# Fitting a nanobody to a cupin domain

This site on a bacterial cupin type-2 domain-containing protein posed a mixed chemical problem. A short helix, nearby strands and several loops placed hydrophobic side chains among charges of both signs and exposed backbone groups. A binder had to cover the greasy patches without leaving polar atoms buried and unpaired.

Target: MDKYLITREEIDTLTGISKTHFLNDNAKRSNKSLGDLTGLTGFGFHIIEVEPGRESSEFHKHYHEDECVYVLEGEATAKIGAHSYSIKAGDFIGYRAGGQAHSIENTGDTTLKCIVVGQRLDHDVGDYPNLQKRIYRQQGLPWNLVDIAAISEPKAGKKV

Starting nanobody: QVQLVESGGGLVQAGGSLRLSCAASGRTFSNYIMGWFRQAPGKEREFVAAINYLGTATYYADSVKGRFTISRDNAKNTVYLQMNSLKPEDTAVYYCAASQGEWRQARYKHGYDYWGQGTQVTVSS

The predicted pose of the binder on its target:
Amino acid sequence: MDKYLITREEIDTLTGISKTHFLNDNAKRSNKSLGDLTGLTGFGFHIIEVEPGRESSEFHKHYHEDECVYVLEGEATAKIGAHSYSIKAGDFIGYRAGGQAHSIENTGDTTLKCIVVGQRLDHDVGDYPNLQKRIYRQQGLPWNLVDIAAISEPKAGKKV
Amino acid sequence: QVQLVESGGGLVQAGGSLRLSCAASGRTFSNYIMGWFRQAPGKEREFVAAINYLGTATYYADSVKGRFTISRDNAKNTVYLQMNSLKPEDTAVYYCAASQGEWRQARYKHGYDYWGQGTQVTVSS
Repeated sequence: MDKYLITREEIDTLTGISKTHFLNDNAKRSNKSLGDLTGLTGFGFHIIEVEPGRESSEFHKHYHEDECVYVLEGEATAKIGAHSYSIKAGDFIGYRAGGQAHSIENTGDTTLKCIVVGQRLDHDVGDYPNLQKRIYRQQGLPWNLVDIAAISEPKAGKKV
Repeated sequence: QVQLVESGGGLVQAGGSLRLSCAASGRTFSNYIMGWFRQAPGKEREFVAAINYLGTATYYADSVKGRFTISRDNAKNTVYLQMNSLKPEDTAVYYCAASQGEWRQARYKHGYDYWGQGTQVTVSS
């Protein structure tokens, strides 16, 4: 089947897929991955739901991929670098590549509903600063998660 | 926690057709991307086709485009591979696989979490 349009009525009837982040058991959300359902590969487009007290992800940054969030319903706290911000329906957050690490916690008392969009480049590097881990993502290879302390920094060979 | 069982393999003459089935048991089938891979003797397992959660998008290996069709029936927890215009080079063990990962990873064996035991397809000249 070759599908381009998913109507609001169809979206409302989808069952979201529950996902828990592999580095944070409290980062639990429901995803409706509309980009994947329509065959997009260049970026992810998700409607997510996060229950009170849960987080959208582990605190992280991307070196190459842009990410953004638009709040559809509810209220939450966005941590960006060392600062916390109250966010609510109608707010937009642009997480530029190479910017500050970030996460969202639903500190409200109702379900937080957001659109999340993230690039899906052939290569990206991400950091989880609170855990001192780095993830390497290369199209066609498994993700590699390493402790930052274990990374060597070799130099290229000598010039002749 | 998901078990996959392939069926429908067999011997067929070149130019013939065969339909493979993969029955899933365990968790809800509609939560999985489904894929078909194949492995000829002495070769690495290679991608054949994938279908997303609801059957709304598909991938095909270049070697099978126009000849093979992947489909799914979520009510029966089954994915199918219709193989037409078969060639001797299609001879392989065919594996069904399931993933809850990203759609773009569905073209790679590392994108899949669960695998069936395989079913033999032999295409004679």

Numbering ran sequentially along each chain, without an antibody scheme. All structures and outcomes were computed predictions, and none was measured at the bench. Each design was built from, and compared with, the best so far, called the working design. Substitutions were always in the nanobody.

## 1. Positions 54, 107 and 108

The first design combined L to H at position 54, R to P at position 107 and Y to I at position 108. In CDR2, L54 had rested against target L37. In CDR3, R107 had grazed target Q139, while Y108 had hydrogen-bonded to Q139 and lain against G140.

It came out far behind in the prediction, with no reliable binding arrangement. Lost hydrophobic contact, a lost hydrogen bond or a proline-constrained loop could each have contributed.

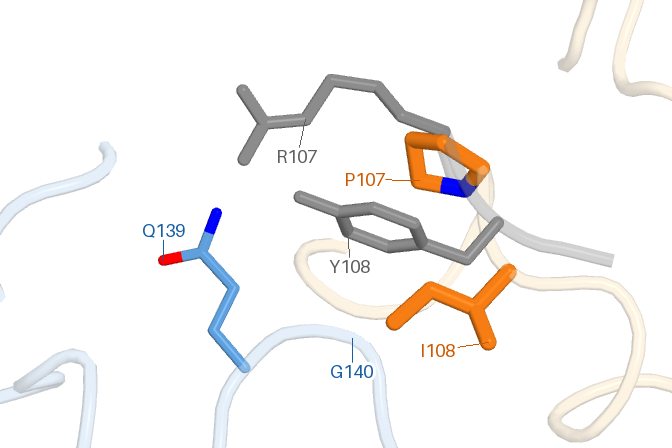
Y to I at position 108 and R to P at position 107 near target Q139 and G140, with old side chains gray, new ones orange and target residues blue. Throughout, dashed lines are the polar contacts of just the one model drawn; the description keeps to bonds found in a majority of the models.

## 2. Positions 103 and 108

W to L at position 103 was paired with Y to H at position 108. W103 had covered target D36 and G39, its backbone hydrogen-bonding to D36, and Y108 had met target Q139 and G140.

The prediction put this pair far behind and left its placement uncertain. Both side chains became smaller, possibly leaving the target's surface poorly covered.

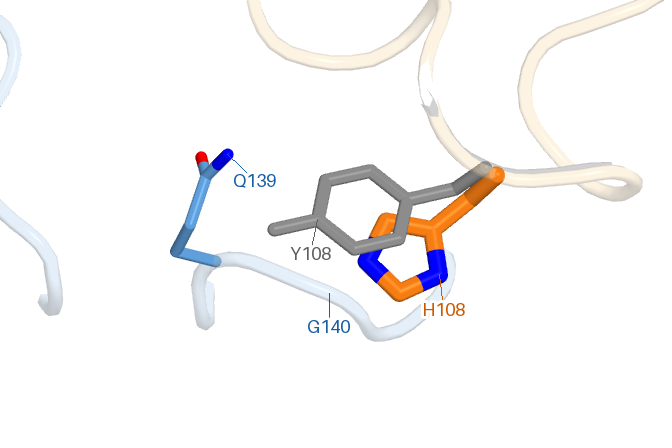
Y to H at position 108, laid onto the earlier pose, with target Q139 and G140.

## 3. Positions 52 and 55

CDR2 received N to R at position 52 and G to L at position 55. N52 had hydrogen-bonded to the backbone of target D36 and L37 in the helix, and G55 had only brushed target M1.

This design fell far behind in the prediction, without a trustworthy complex. The added bulk may have crowded the helix, or the turn may have needed glycine's flexibility.

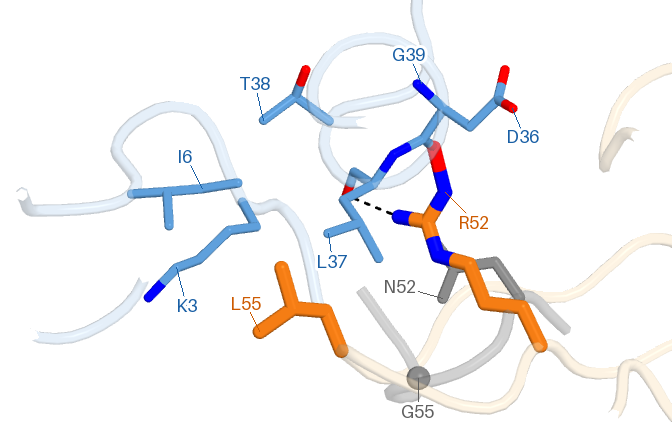
N to R at position 52 and G to L at position 55, with target K3, I6 and D36 to G39.

## 4. Positions 102 and 108

E to R at position 102 came with Y to S at position 108. E102 had lain against target R120 in a salt bridge, and Y108 had contacted target Q139 and G140.

The pair came out far behind, and no dependable complex was predicted. Charge reversal plausibly turned attraction to R120 into repulsion, although the tyrosine ring was lost too.

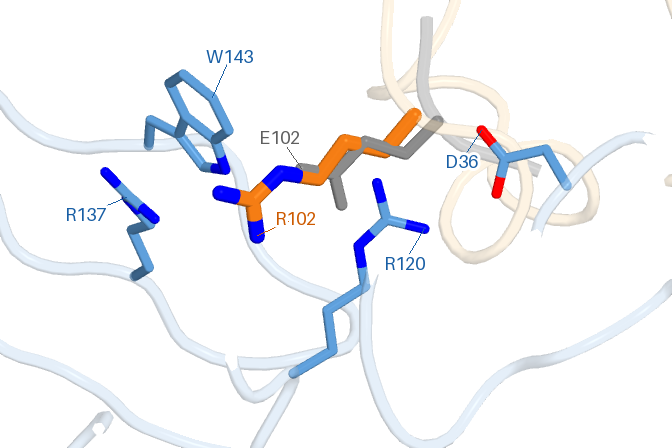
E to R at position 102, with target D36, R120, R137 and W143.

## 5. Positions 56 and 108

Next came T to R at position 56 and Y to P at position 108. T56 had touched target K3 and hydrogen-bonded to the L37 backbone, while Y108 had sat by the target's Q139 loop.

In the prediction, the design landed far behind, its docking unresolved. Arginine may have been repelled by K3, and proline may have distorted CDR3.

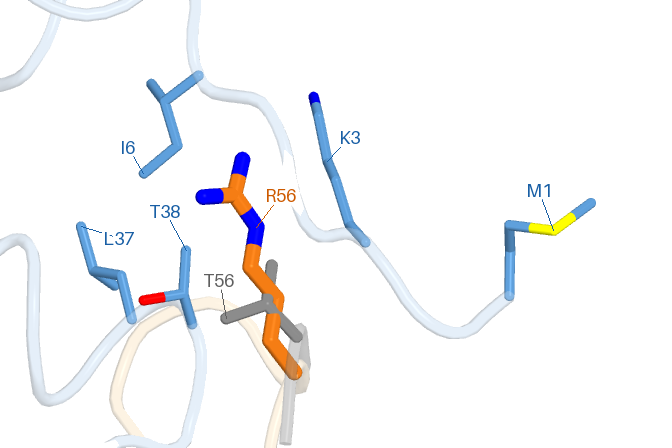
T to R at position 56, with target M1, K3, I6, L37 and T38.

## 6. Positions 102 and 108

This design carried E to F at position 102 and Y to N at position 108, replacing the partners of target R120 and of Q139 and G140, respectively.

It too finished far behind in the prediction, with no credible interface. Phenylalanine could not form the salt bridge, and asparagine lacked tyrosine's reach, so either might have been responsible.

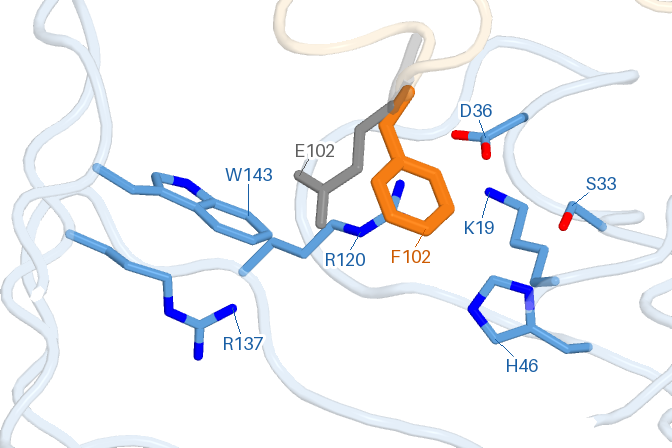
E to F at position 102, laid onto the earlier pose, with target residues including D36, R120, R137 and W143.

## 7. Position 52

N to I at position 52 was tested alone, removing the amide that had bonded to the backbone of target D36 and L37.

The design came out about level in the prediction and was not kept. I52 nestled against the same residues, but nanobody W103, R104 and Q105 lost their contacts with target G39, T41 and Q139, respectively. Nonpolar contact apparently could stand in for hydrogen bonding here.

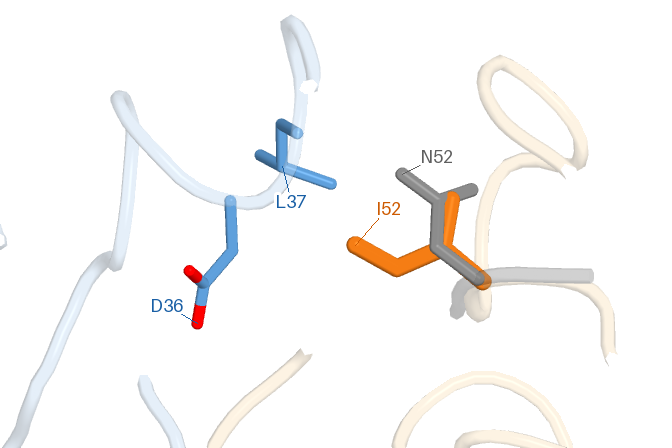
N to I at position 52, with target D36 and L37.

## 8. Positions 53, 99 and 111

Y to R at position 53 was joined by S to T at position 99 and G to S at position 111. Y53 had lain across target I17 and L37, whereas the two CDR3 residues had made no persistent target contact.

This combination came out ahead in the prediction and became the working design. R53 kept the I17 and L37 contacts and added a hydrogen bond to the backbone of target T15. T99 and S111 remained out of steady contact. The new bond or a change in CDR3 shape may have helped, but these could not be separated.

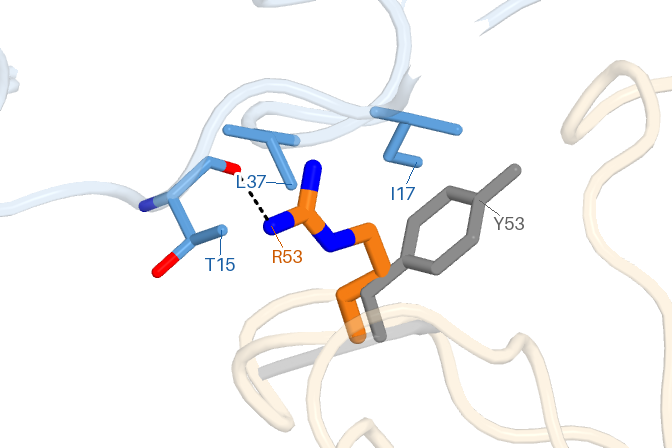
Y to R at position 53, with target T15, I17 and L37.

## 9. Positions 54 and 55

L to A at position 54 accompanied G to Q at position 55. In the working design, L54 had reached both target L14 and L37, and G55 had skimmed M1.

The prediction placed the pair far behind and offered no convincing fit. Alanine probably covered the leucines poorly, and glutamine may have strained the turn.

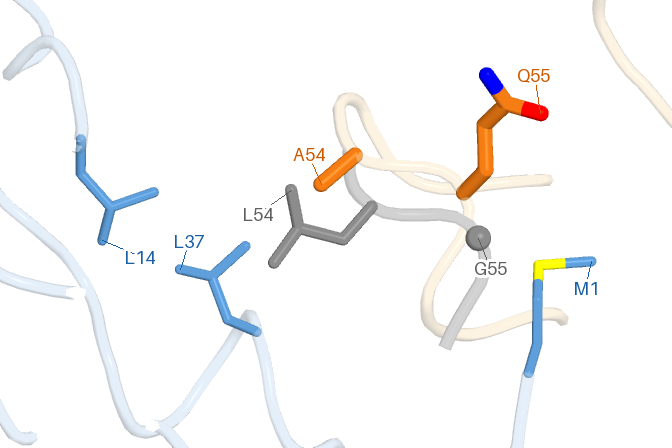
L to A at position 54 and G to Q at position 55, with target M1, L14 and L37.

## 10. Positions 55 and 103

The substitutions were G to M at position 55 and W to M at position 103. G55 had sat at the fringe near target M1, and W103 against D36 and G39.

With no reliable arrangement, this design came out far behind in the prediction. Flexible methionine may have been a poor substitute for a flat indole, though losing G55 offered another explanation.

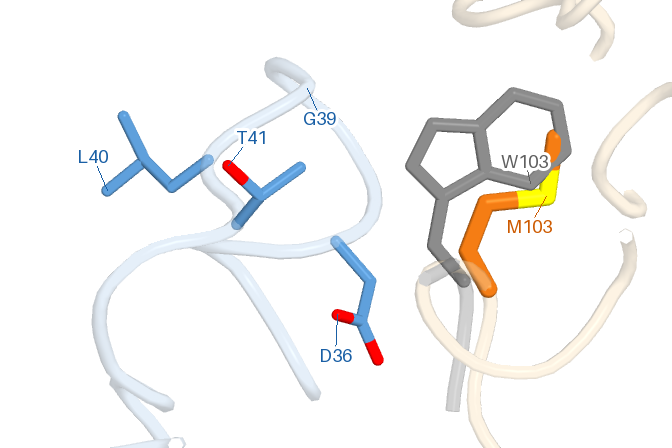
W to M at position 103, with target D36, G39, L40 and T41.

## 11. Position 104

R to M at position 104 was made alone. R104 had pressed against target T41 and R120 and hydrogen-bonded to the backbone of R120 and L121, despite the nearby like charge.

The design came out behind in the prediction. M104 touched target R120 and Q139 but made no backbone hydrogen bonds. At Q139, nanobody Y108 gained close contact and Q105 lost its hydrogen bond. Arginine's bonds apparently outweighed any repulsion from R120.

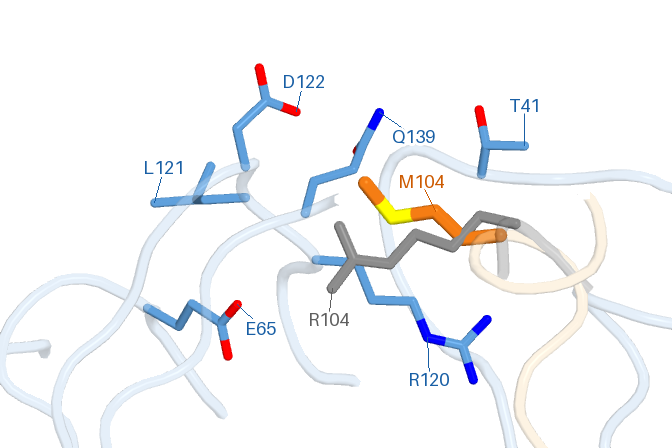
R to M at position 104, with target T41, E65, R120, L121, D122 and Q139.

## 12. Position 102

The only substitution was E to H at position 102, where glutamate had paired with target R120.

That was enough to put the design far behind in the prediction, without a dependable complex. This isolated the glutamate's importance and suggested that a polar side chain lacking negative charge could not satisfy R120.

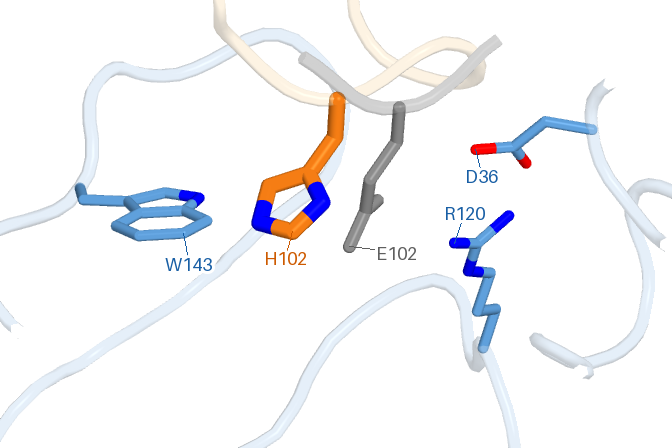
E to H at position 102, with target D36, R120 and W143.

## 13. Positions 53, 54 and 104

This design combined R to E at position 53, L to F at position 54 and R to F at position 104. R53 had contacted target T15, I17 and L37; L54 had met L14 and L37; and R104 had engaged T41, R120 and L121.

It ended far behind in the prediction, its placement unclear. Like methionine, phenylalanine could not supply the hydrogen bonds of R104, but the CDR2 substitutions may have added to the loss.

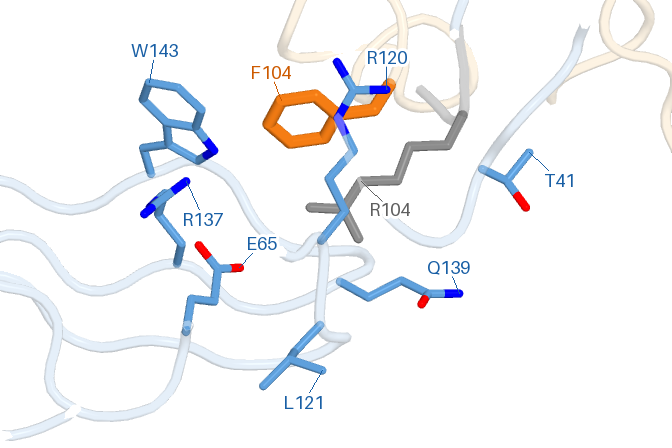
R to F at position 104, with target residues including T41, E65, R120 and L121.

## 14. Positions 31 and 102

N to W at position 31, in CDR1, was paired with E to R at position 102. N31 had touched target I17, and E102 had formed the salt bridge to R120.

The predicted outcome was far behind, with no trustworthy docking. Losing the glutamate could have accounted for this, so tryptophan's effect remained unknown.

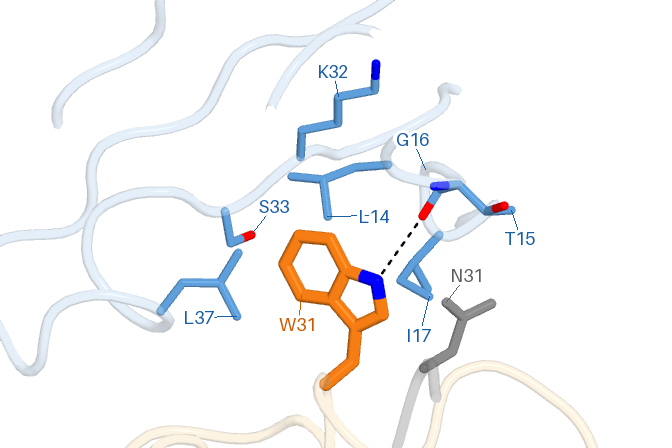
N to W at position 31, with target residues including L14, I17 and L37.

## 15. Positions 56, 102 and 103

T to Q at position 56, E to Y at position 102 and W to Q at position 103 came together. T56 had met target K3 and L37, E102 had met R120, and W103 had met D36 and G39.

The design came out far behind in the prediction and yielded no credible complex. The missing salt bridge was again a likely cause, obscuring the other effects.

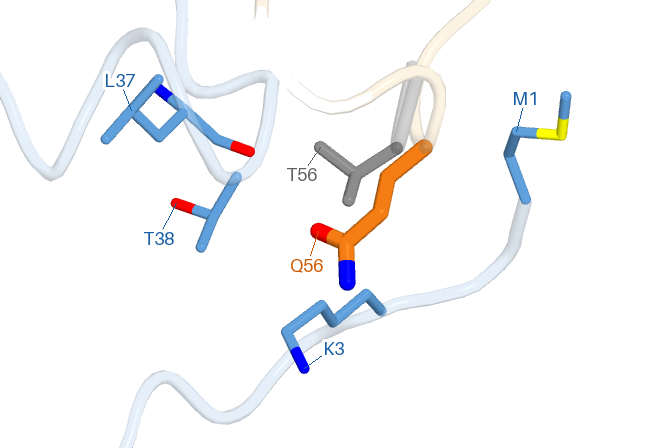
T to Q at position 56, laid onto the earlier pose, with target M1, K3, L37 and T38.

## 16. Positions 56 and 105

T to V at position 56 was combined with Q to G at position 105. T56 had touched target K3 and hydrogen-bonded to the L37 backbone, and Q105 had hydrogen-bonded to target Q139.

The pair moved ahead in the prediction and became the working design. V56 retained only the K3 contact, and G105 had no lasting partner. Nanobody Y108 gained close contact with target Q139, while L54 lost target L14. Valine preserved threonine's shape and glycine may have let CDR3 settle, but neither could be credited alone.

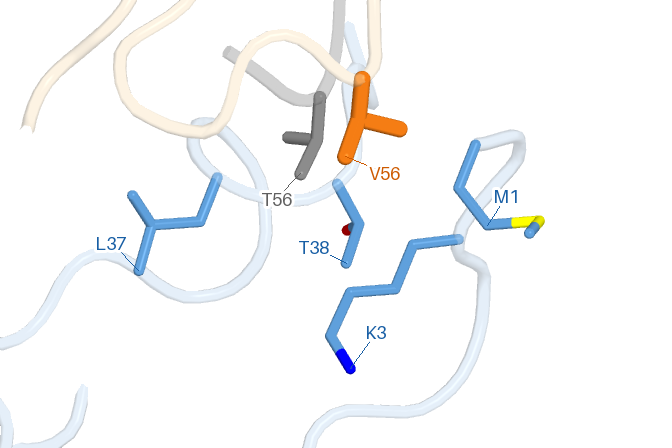
T to V at position 56, with target M1, K3, L37 and T38.

## 17. Position 53

R to A at position 53 was tested alone. In the current working design, R53 had rested only against target L37.

The design came out ahead in the prediction and was kept. A53 scarcely reached L37, so the contacts did not explain the gain. A long, flexible arginine that no longer bonded to T15 may have cost more than it contributed.

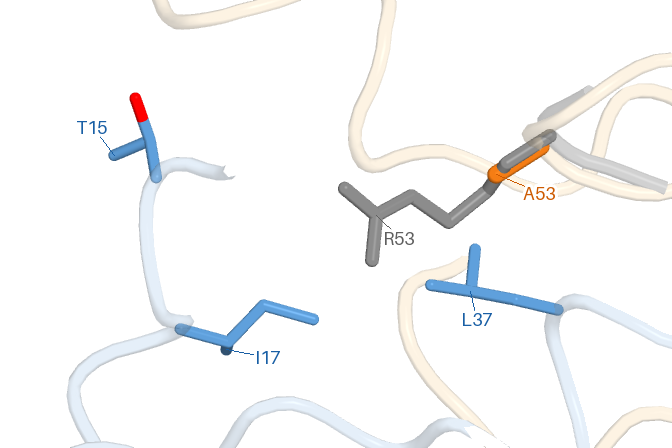
R to A at position 53, with target T15, I17 and L37.

## The resulting design and the target's preferences

Design 17 was the best overall, far ahead of the start in the prediction and with a confidently modelled interface. It carried A53, V56, T99, G105 and S111.

Final nanobody: QVQLVESGGGLVQAGGSLRLSCAASGRTFSNYIMGWFRQAPGKEREFVAAINALGVATYYADSVKGRFTISRDNAKNTVYLQMNSLKPEDTAVYYCAATQGEWRGARYKHSYDYWGQGTQVTVSS

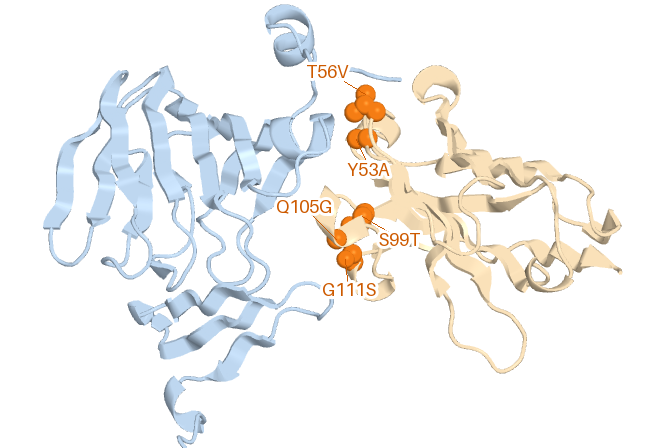
The whole final complex, with the target pale blue, the nanobody pale orange and side chains differing from the start as orange spheres.

The predictions most clearly favored two CDR3 residues at the target's R120 loop: an acidic E102 for the salt bridge, and R104 to donate hydrogen bonds to the backbone of R120 and L121. They also favored keeping aromatic W103 over target D36 and G39, Y108 against Q139 and G140, aliphatic L54 against L37, and G55 beside it, although these four were never changed alone. Nanobody N31 and Q100 at target I17, and H110 along G140 to P142, completed the modelled interface, but their individual value was not established.

Elsewhere in CDR2, the predictions accepted N or I at position 52, preferred A to R at position 53, and accommodated a compact V56 beside target K3. The Q105 hydrogen bond appeared dispensable. The predictions argued against removing the negative charge at position 102 or the hydrogen-bond donors at position 104 and, less certainly, against shrinking the CDR3 aromatics or adding a side chain at position 55.